Mutating a minibinder against a CBS domain-containing protein from Nitrososphaerota

Target sequence: MLQSSVKKPVSDIMSTKLETIRTSESAKEAAKKMLDKNVSSLVVVDDDGQAIGIVTERDITRGVCIHDVLSKEFKVHHLMTSPLSTIDPNLSVEMAANLMSQDKVRHLIVKEGDKTVGILTATNFIDYLNEQLDPMDPHARVLKTLKDEI

Starting binder sequence: MKKYLKKMKKDLEKFKKTKDPKHLESFLENLSNVIMEMPVDEDIVFRYFILLFKYLSIKDSDDPEELEEIAEEFEELLEALEKIEEKQ

The predicted pose of the binder on its target:
């Protein structure tokens, strides 16, 4: 009975295929990589390969359009979300949800010590939530309707 | 639109008096109607999914403090929605 409440770790639902970009690269280069790799976000790394931020399609759109600048001139460093919100891969999805809510973020970098081992995205979370819902639950319909708007 | 926000406020008031999780469930149902009927920011949509997940994770809990902790997040979201509605 009590053991049936074992909580699923972040590592079970996270993405392990990390697409990266360097801080000195431009918004144009970031957008091109997102298109080429079919991803909506990139992990921003420094010269040592350390994850230091996240840049998203939303960041690019807002940064480039609001500032009315050429995308090739706007650096990822100025667009990225920093510092990172991070979580250990062995912690539960429930703790990840708490951290996303607390930090007001939709991505968590999954780190084991200093090593980046994955990323937990809004899509990963929404897919997991969908698995937990009874298909007849009214919220399941809302989730399916609005999933792509995240 | 305004009617759902008033219902959500009543849901929280009833939860505070009774500590019955059904009132948080009612809040989430009313919130889903707001989200489906109006163009809200994607951050609001994501917060709805976060609150839904958190509620589902603890709704059967015997610990009333867990429910009260997430109810604070419900109230914060309602306040954000009320500010948006006031500016329109």
């Amino acid at each position: 009975m009590l053991q049936s409440s074992v909580k699923k770790p972040v590592s079970d639902i996270m993405s392990t295929k990390l697409e990266t970009i360097r801080t000195s690269e431009s918004a144009k280069e970031a957008a091109k990589k997102m298109l080429d790799k079919n991803v909506s976000s990139l992990v921003v790394v420094d010269d040592d390969g350390q994850a230091i931020g996240i840049v998203t399609e939303r960041d690019i759109t807002r940064g480039v359009c609001i500032h009315d600048v050429l995308s090739k001139e706007f650096k990822v460093h100025h667009l990225m979300t920093s510092p990172l919100s991070t979580i250990d891969p062995n912690l539960s999805v429930e703790m990840a949800a708490n951290l996303m809510s607390q930090d007001k973020v939709r991505h968590l970098i999954v780190k084991e010590g200093d090593k980046t081992v994955g990323i937990l995205t809004a899509t990963n979370f929404i897919d997991y939530l969908n698995e937990q819902l009874d298909p007849m639950d009214p919220h399941a319909r809302v989730l399916k309707t609005l999933k792509d708007e995240i | 639109m305004k009617k759902y926000l008033k219902k959500m406020k009543k849901d929280l008031e009833k939860f505070k008096k009774t500590k019955d999780p059904k009132h948080l469930e009612s809040f989430l149902e009313n919130l889903s109607n707001v989200i489906m009927e109006m163009p809200v920011d994607e951050d609001i949509v994501f917060r709805y999914f976060i609150l839904l997940f958190k509620y589902l994770s603890i709704k059967d809990s015997d610990d009333p403090e867990e429910l009260e902790e997430i109810a604070e997040e419900f109230e914060e979201l309602l306040e954000a929605l009320e500010k948006i509605e006031e500016k329109q």

The site on the target combined a hydrophobic surface (Ala97, Met100, Phe125, Ile126, Leu129, Val142, Leu146) with polar residues including Arg58, Asn98, Arg106 and His139. The 88-residue binder met it mainly through its third helix, with further contacts from the second and fourth. All structures, and all verdicts on whether binding rose, fell or held, were computed rather than measured.

Round 1 combined p.Glu29Asp, p.Glu42Gly and p.Phe46Leu, and the predicted consequence was weaker binding. Asp29 gained a hydrogen bond to target His139, but glycine could not replace the salt bridges from Glu42 to target Arg58 and Arg106. Leu46 also lost the phenylalanine's packing against target Met100, Arg106, Phe125 and Ile126. Either loss could have outweighed the gain.

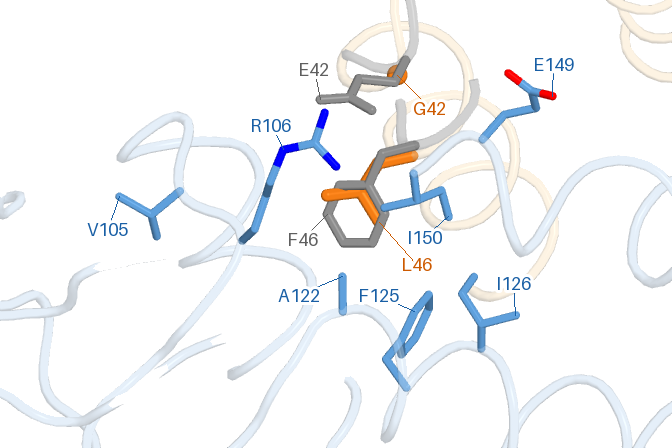
Mutations p.Phe46Leu and p.Glu42Gly near target Arg106, Ala122 and Phe125, with old side chains gray, new ones orange and target residues blue. Here and below, any dashes link polar atoms that lie close in one sampled model; the text follows the consensus of the predictions, so the two can differ.

Carrying p.Glu29Gln, p.Glu42Asp and p.Lys54Glu, the binder of round 2 was expected to attach less firmly. The shorter Asp42 paired with target Arg106 but no longer Arg58, and Glu54 lost the lysine's hydrogen bond to target Asn98. The binder shifted, and its Asp41 and Asp43 lost their salt bridges too.

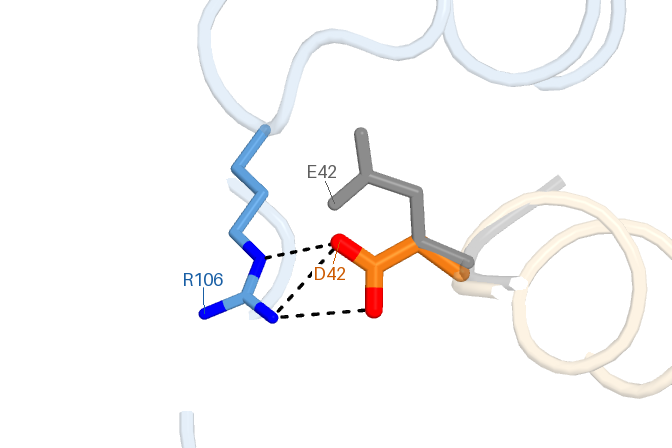
Mutation p.Glu42Asp beside target Arg106, with the old binder laid onto the new pose.

In round 3, the p.Ile35Arg, p.Tyr48Pro and p.Lys54Leu form was predicted to grip far less tightly. It could not be placed reliably, so its contacts were unknown. Ile35 had rested on target Leu146, while Tyr48 and Lys54 had hydrogen-bonded to target His139 and Asn98. Proline, lacking a backbone amide hydrogen, may also have disrupted the third helix.

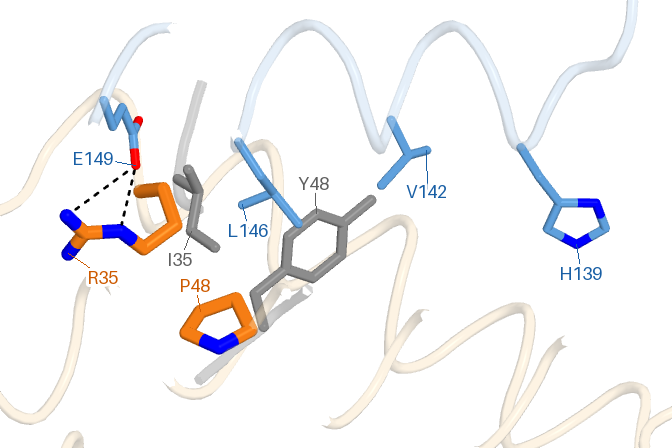
Mutations p.Ile35Arg and p.Tyr48Pro with target His139, Val142 and Leu146.

Round 4 introduced p.Leu28Tyr and p.Phe49Tyr, and predicted binding fell sharply. Tyr28 added hydrogen bonds to target Asp137 and His139. Tyr49 bonded to the target backbone at Leu143 and Lys147 but left Leu129, and binder Phe46 lost target Phe125 and Ile126. The new polar contacts apparently did not repay the disturbed hydrophobic packing.

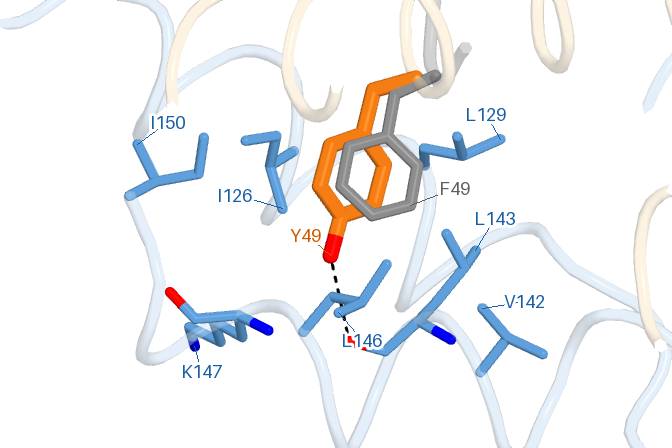
Mutation p.Phe49Tyr among target Ile126, Leu129, Leu143 and Lys147.

With p.Ser32Met and p.Phe49Trp, in round 5, the modelled attachment was less firm. Met32 filled space against target Pro138, His139 and Val142, and Trp49 exchanged target Leu129 for Leu146. Binder Phe46 again lost target Phe125, suggesting that a larger ring at 49 displaced its neighbors.

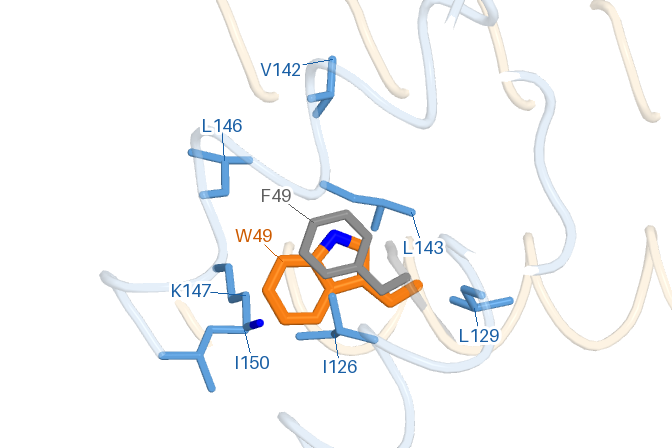
Mutation p.Phe49Trp among target Ile126, Leu129, Leu143 and Leu146.

The round 6 variant, bearing p.Asp43Gln, p.Tyr48Trp and p.Glu73Ser, had a much looser predicted grip. Neutral Gln43 gave up salt bridges to target Arg58 and Arg106 for a backbone hydrogen bond to Ser101, which the short Ser73 no longer reached. Trp48 lay against hydrophobic target residues but lost the bond to His139. The binder shifted, plausibly because several polar anchors went at once.

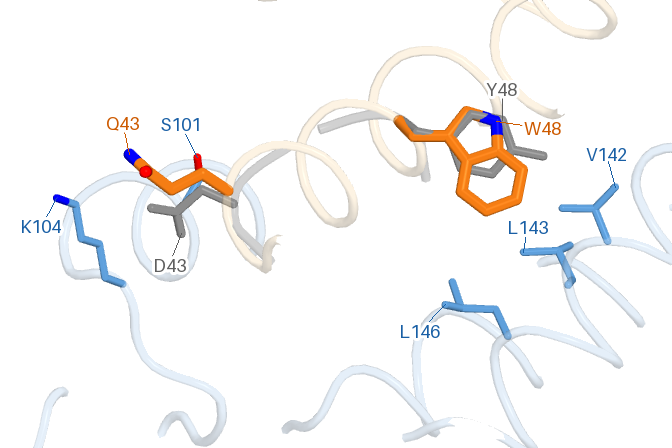
Mutations p.Tyr48Trp and p.Asp43Gln near target Ser101, Val142 and Leu146, with the old binder laid onto the new pose.

Round 7 brought p.Ser32Ala, p.Phe53Tyr and p.Leu56Ile, which together weakened computed binding. Ala32, like the serine, only grazed the target, while Ile56 gained packing on target Leu133. Tyr53 kept the phenylalanine's contacts except target Val93, and binder Phe46 lost target Ile126. The added hydroxyl may have fitted poorly in this largely nonpolar patch.

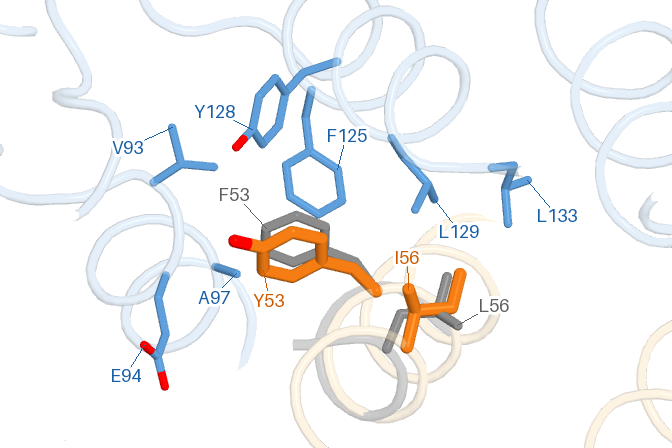
Mutations p.Phe53Tyr and p.Leu56Ile near target Val93, Phe125, Tyr128 and Leu133.

Given p.Glu42Ile and p.Tyr48Leu in round 8, the binder was expected to attach far less firmly. No dependable arrangement of the complex emerged. Neither hydrocarbon side chain could have reproduced the earlier salt bridges to target Arg58 and Arg106 or the hydrogen bond to target His139.

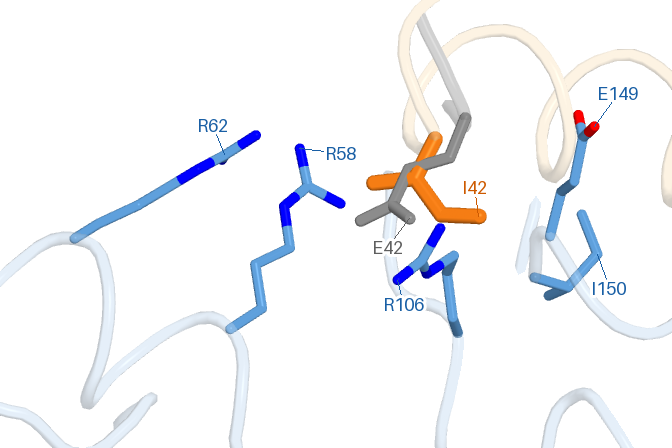
Mutation p.Glu42Ile near target Arg58 and Arg106, with the variant laid onto the earlier design's pose.

In round 9, the p.Pro39Arg, p.Phe53Val and p.Lys54Gln form was predicted to grip more tightly. Loop residue 39 made no lasting target contact before or after, and Gln54 preserved the hydrogen bond to target Asn98. Val53, though much smaller, retained all the ring's partners except target Val93. It may have let the helix settle differently, since binder Tyr48, Phe49 and Leu52 gained target Leu146, Ala122 and Leu129, respectively, although other packing was lost. All three mutations passed into the working design.

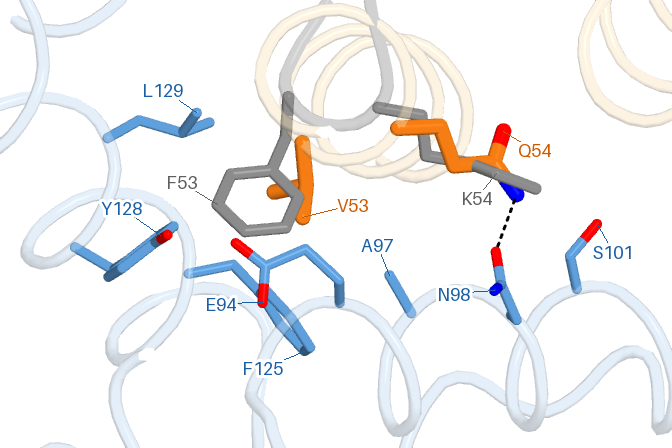
Mutations p.Phe53Val and p.Lys54Gln near target Ala97, Asn98, Phe125 and Tyr128.

Round 10 added p.Asp41Tyr, p.Val53Tyr and p.Ser57Tyr, and the predicted consequence was much weaker binding. Tyr53 regained target Val93, and Tyr57 hydrogen-bonded to target Lys7. However, Tyr41 forfeited the salt bridge to target Arg58, and binder Glu42 lost its bridge to target Arg106. Extra aromatic surface seemed a poor substitute for these charge pairs.

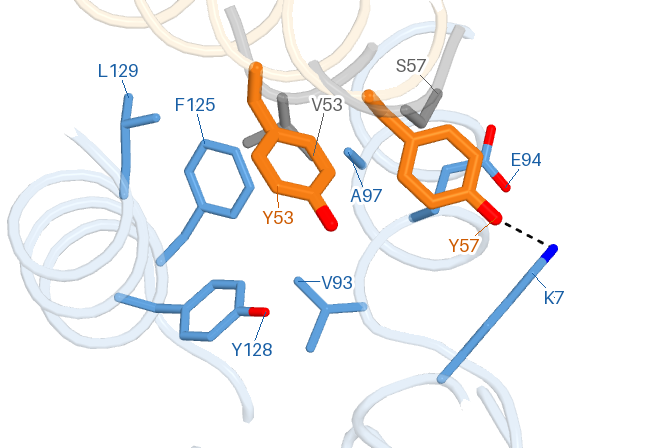
Mutations p.Val53Tyr and p.Ser57Tyr near target Lys7, Val93 and Glu94.

Carrying p.Ser32Glu, p.Glu42Leu and p.Glu73Arg, the round 11 binder attached far less firmly in the prediction. Leu42 could not pair with the target arginines, and Arg73 lost the hydrogen bond to target Ser101. Glu32 bonded to target His139 while binder Tyr48 lost it, so the two may have competed for one partner.

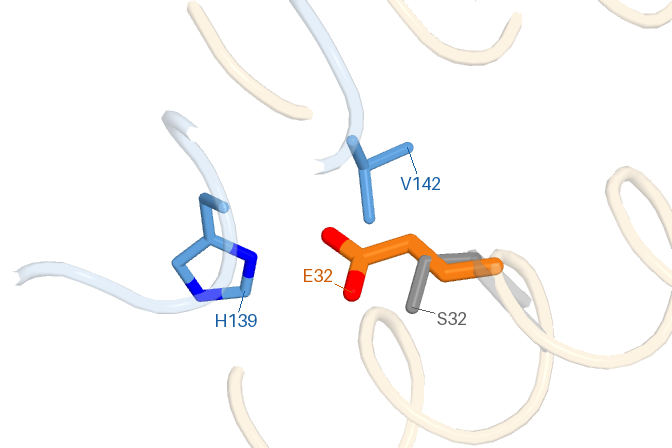
Mutation p.Ser32Glu beside target His139 and Val142.

The p.Glu29Lys and p.Met36Ala form of round 12 had a looser modelled grip. Residue 29 merely brushed target His139 with either charge. Met36 had covered target Val142 and Thr145, whereas alanine scarcely reached Val142, and binder Ser32 lost that contact too. The missing packing was the likelier cause.

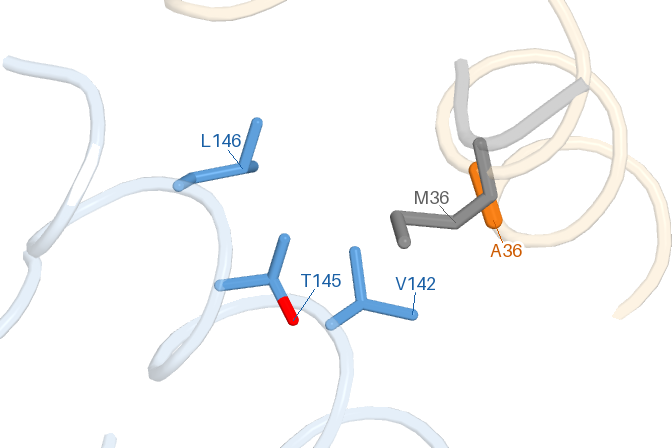
Mutation p.Met36Ala beside target Val142, Thr145 and Leu146.

Round 13 paired p.Ile50Leu with p.Gln54Lys, and predicted binding weakened. Both residues gained contacts: Leu50 with target Ser101 and Phe125, and Lys54 with target Ala97 and Ser101. Yet binder Asp41, Phe46 and Glu73 lost target Arg58, Phe125 and Ser101, respectively, so local gains may have come at the expense of the wider fit.

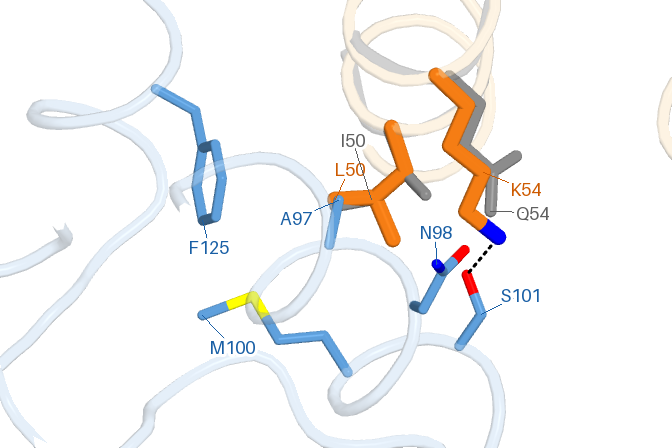
Mutations p.Ile50Leu and p.Gln54Lys near target Ala97, Asn98, Ser101 and Phe125.

With p.Met36Leu, p.Glu42Ile and p.Ser57Lys, in round 14, the expected attachment was less firm. Leu36 kept the methionine's contacts, and Lys57 formed a salt bridge with target Glu94. Ile42 lay against target Lys104 and Arg106 without balancing their charge, and binder Asp41 and Asp43 lost their salt bridges. One new charge pair probably could not replace that network.

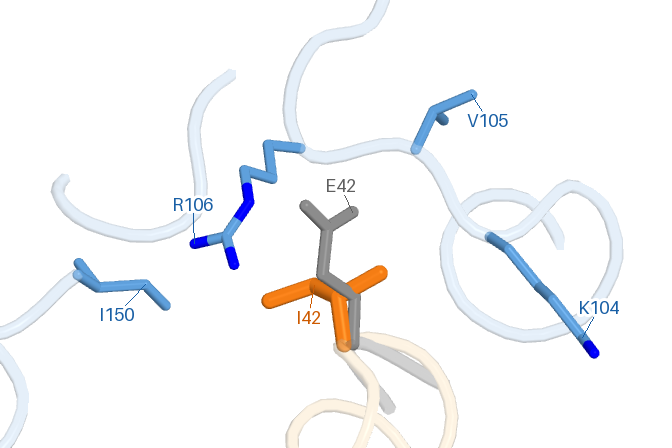
Mutation p.Glu42Ile near target Lys104 and Arg106, with the old binder laid onto the new pose.

In round 15, the p.Tyr48Met and p.Leu52Arg form was computed to grip far less tightly. Met48 kept target Leu146 but lost His139 and Val142. Arg52 took over the hydrogen bond to target His139 but brought a charge next to Leu129. A bond to the histidine was apparently not enough without the tyrosine's packing, or the charge was itself costly.

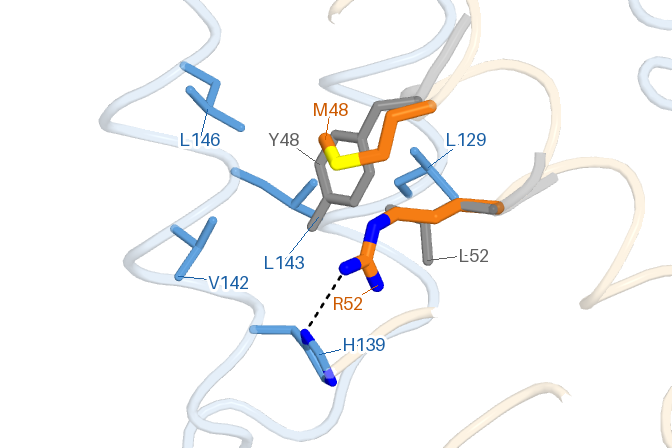
Mutations p.Leu52Arg and p.Tyr48Met near target Leu129, His139 and Leu146.

Round 16 introduced p.Phe49Ile and p.Leu56Asn, and the predicted consequence was stronger binding. Ile49 kept target Ile126, gave up Ala122, Leu143 and Leu146, and reached Phe125, as did binder Ile50. Asn56 only skimmed target Leu133, where leucine had packed. These contacts did not clearly explain the gain, though a compact residue at 49 may have seated the helix better. Both mutations joined the working design.

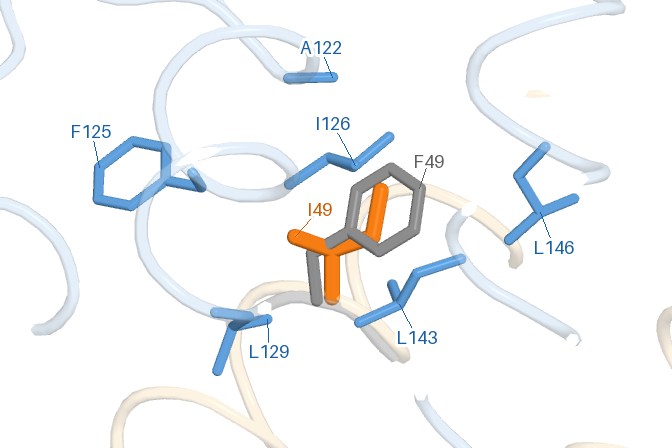
Mutation p.Phe49Ile among target Phe125, Ile126, Leu143 and Leu146.

Carrying p.Ile50Thr, p.Val53Ile and p.Gln54Ser, the round 17 binder was expected to attach less firmly. The smaller, polar Thr50 lost target Phe125, as did binder Ile49. Ile53 traded target Tyr128 for Glu94, and Ser54 was seemingly too short to bond to target Asn98.

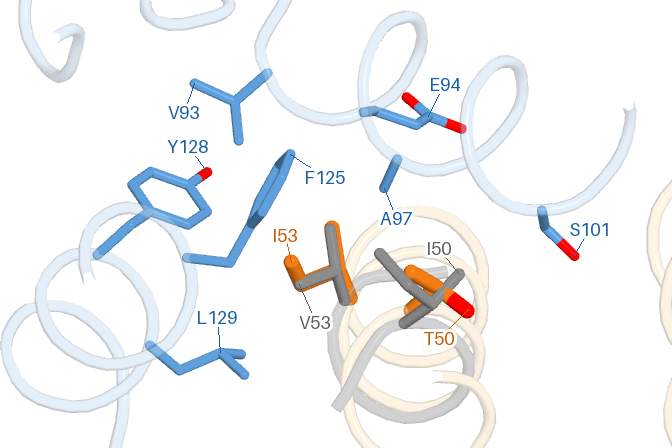
Mutations p.Val53Ile and p.Ile50Thr near target Ala97, Phe125 and Tyr128.

In round 18, the p.Gln54Lys and p.Ser57Gly form was predicted to grip about as tightly as the working design. Lys54 maintained the bond to target Asn98 and added packing, while Gly57 exchanged contact with target Glu94 for a backbone hydrogen bond to Lys7. Lost salt bridges from binder Asp41 and Glu76 may have offset these gains. The working design stayed unchanged.

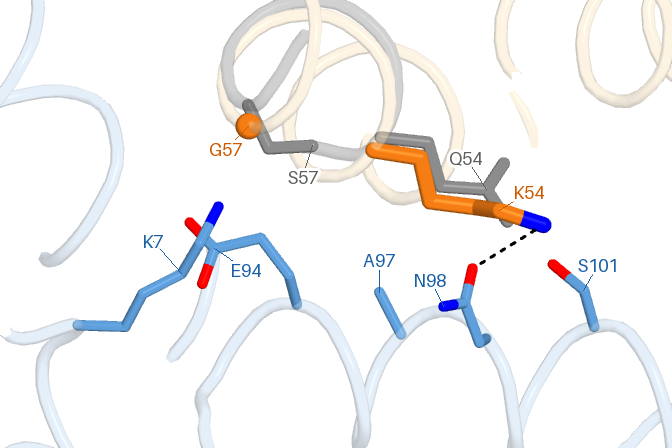
Mutations p.Gln54Lys and p.Ser57Gly near target Lys7, Glu94 and Asn98.

The best design was therefore that of round 16, carrying p.Pro39Arg, p.Phe49Ile, p.Phe53Val, p.Lys54Gln and p.Leu56Asn. Its interface was modelled with confidence, and its predicted binding exceeded that of the starting binder.

Final binder sequence: MKKYLKKMKKDLEKFKKTKDPKHLESFLENLSNVIMEMRVDEDIVFRYIILLVQYNSIKDSDDPEELEEIAEEFEELLEALEKIEEKQ

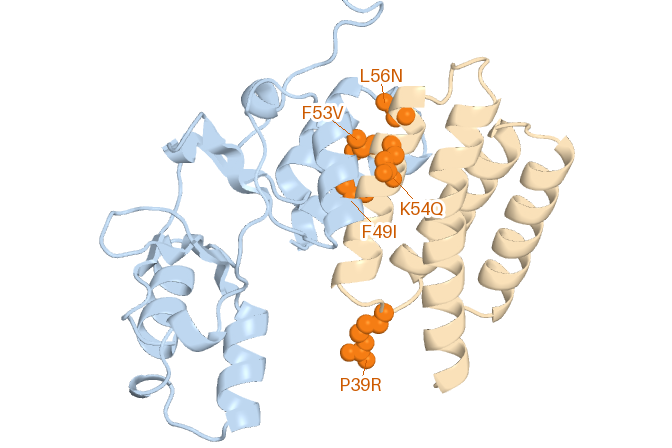
The final complex, with the target pale blue, the binder pale orange and side chains that differ from the start as orange spheres.

Because mutations always came in groups, individual preferences remained inferences. At the center, the predictions favored compact hydrophobic binder residues, Ile49, Ile50 and Val53, against target Ala97, Phe125, Ile126 and Leu129, flanked by binder Phe46 and Leu52. On one side, they favored acidic binder residues at 41 to 43, especially Glu42, facing target Arg58 and Arg106. On the other, they favored binder Tyr48, which both packed and hydrogen-bonded at target His139, and a long nonpolar residue at 36 over target Val142. Binder position 54 suited a long hydrogen-bond donor, glutamine or lysine, for target Asn98, and binder Glu73 supplied a bond to target Ser101. The predictions disfavored tyrosine or tryptophan at 49, tyrosine at 53, every tested replacement of Glu42 or Tyr48, and new peripheral contacts gained at the cost of these anchors.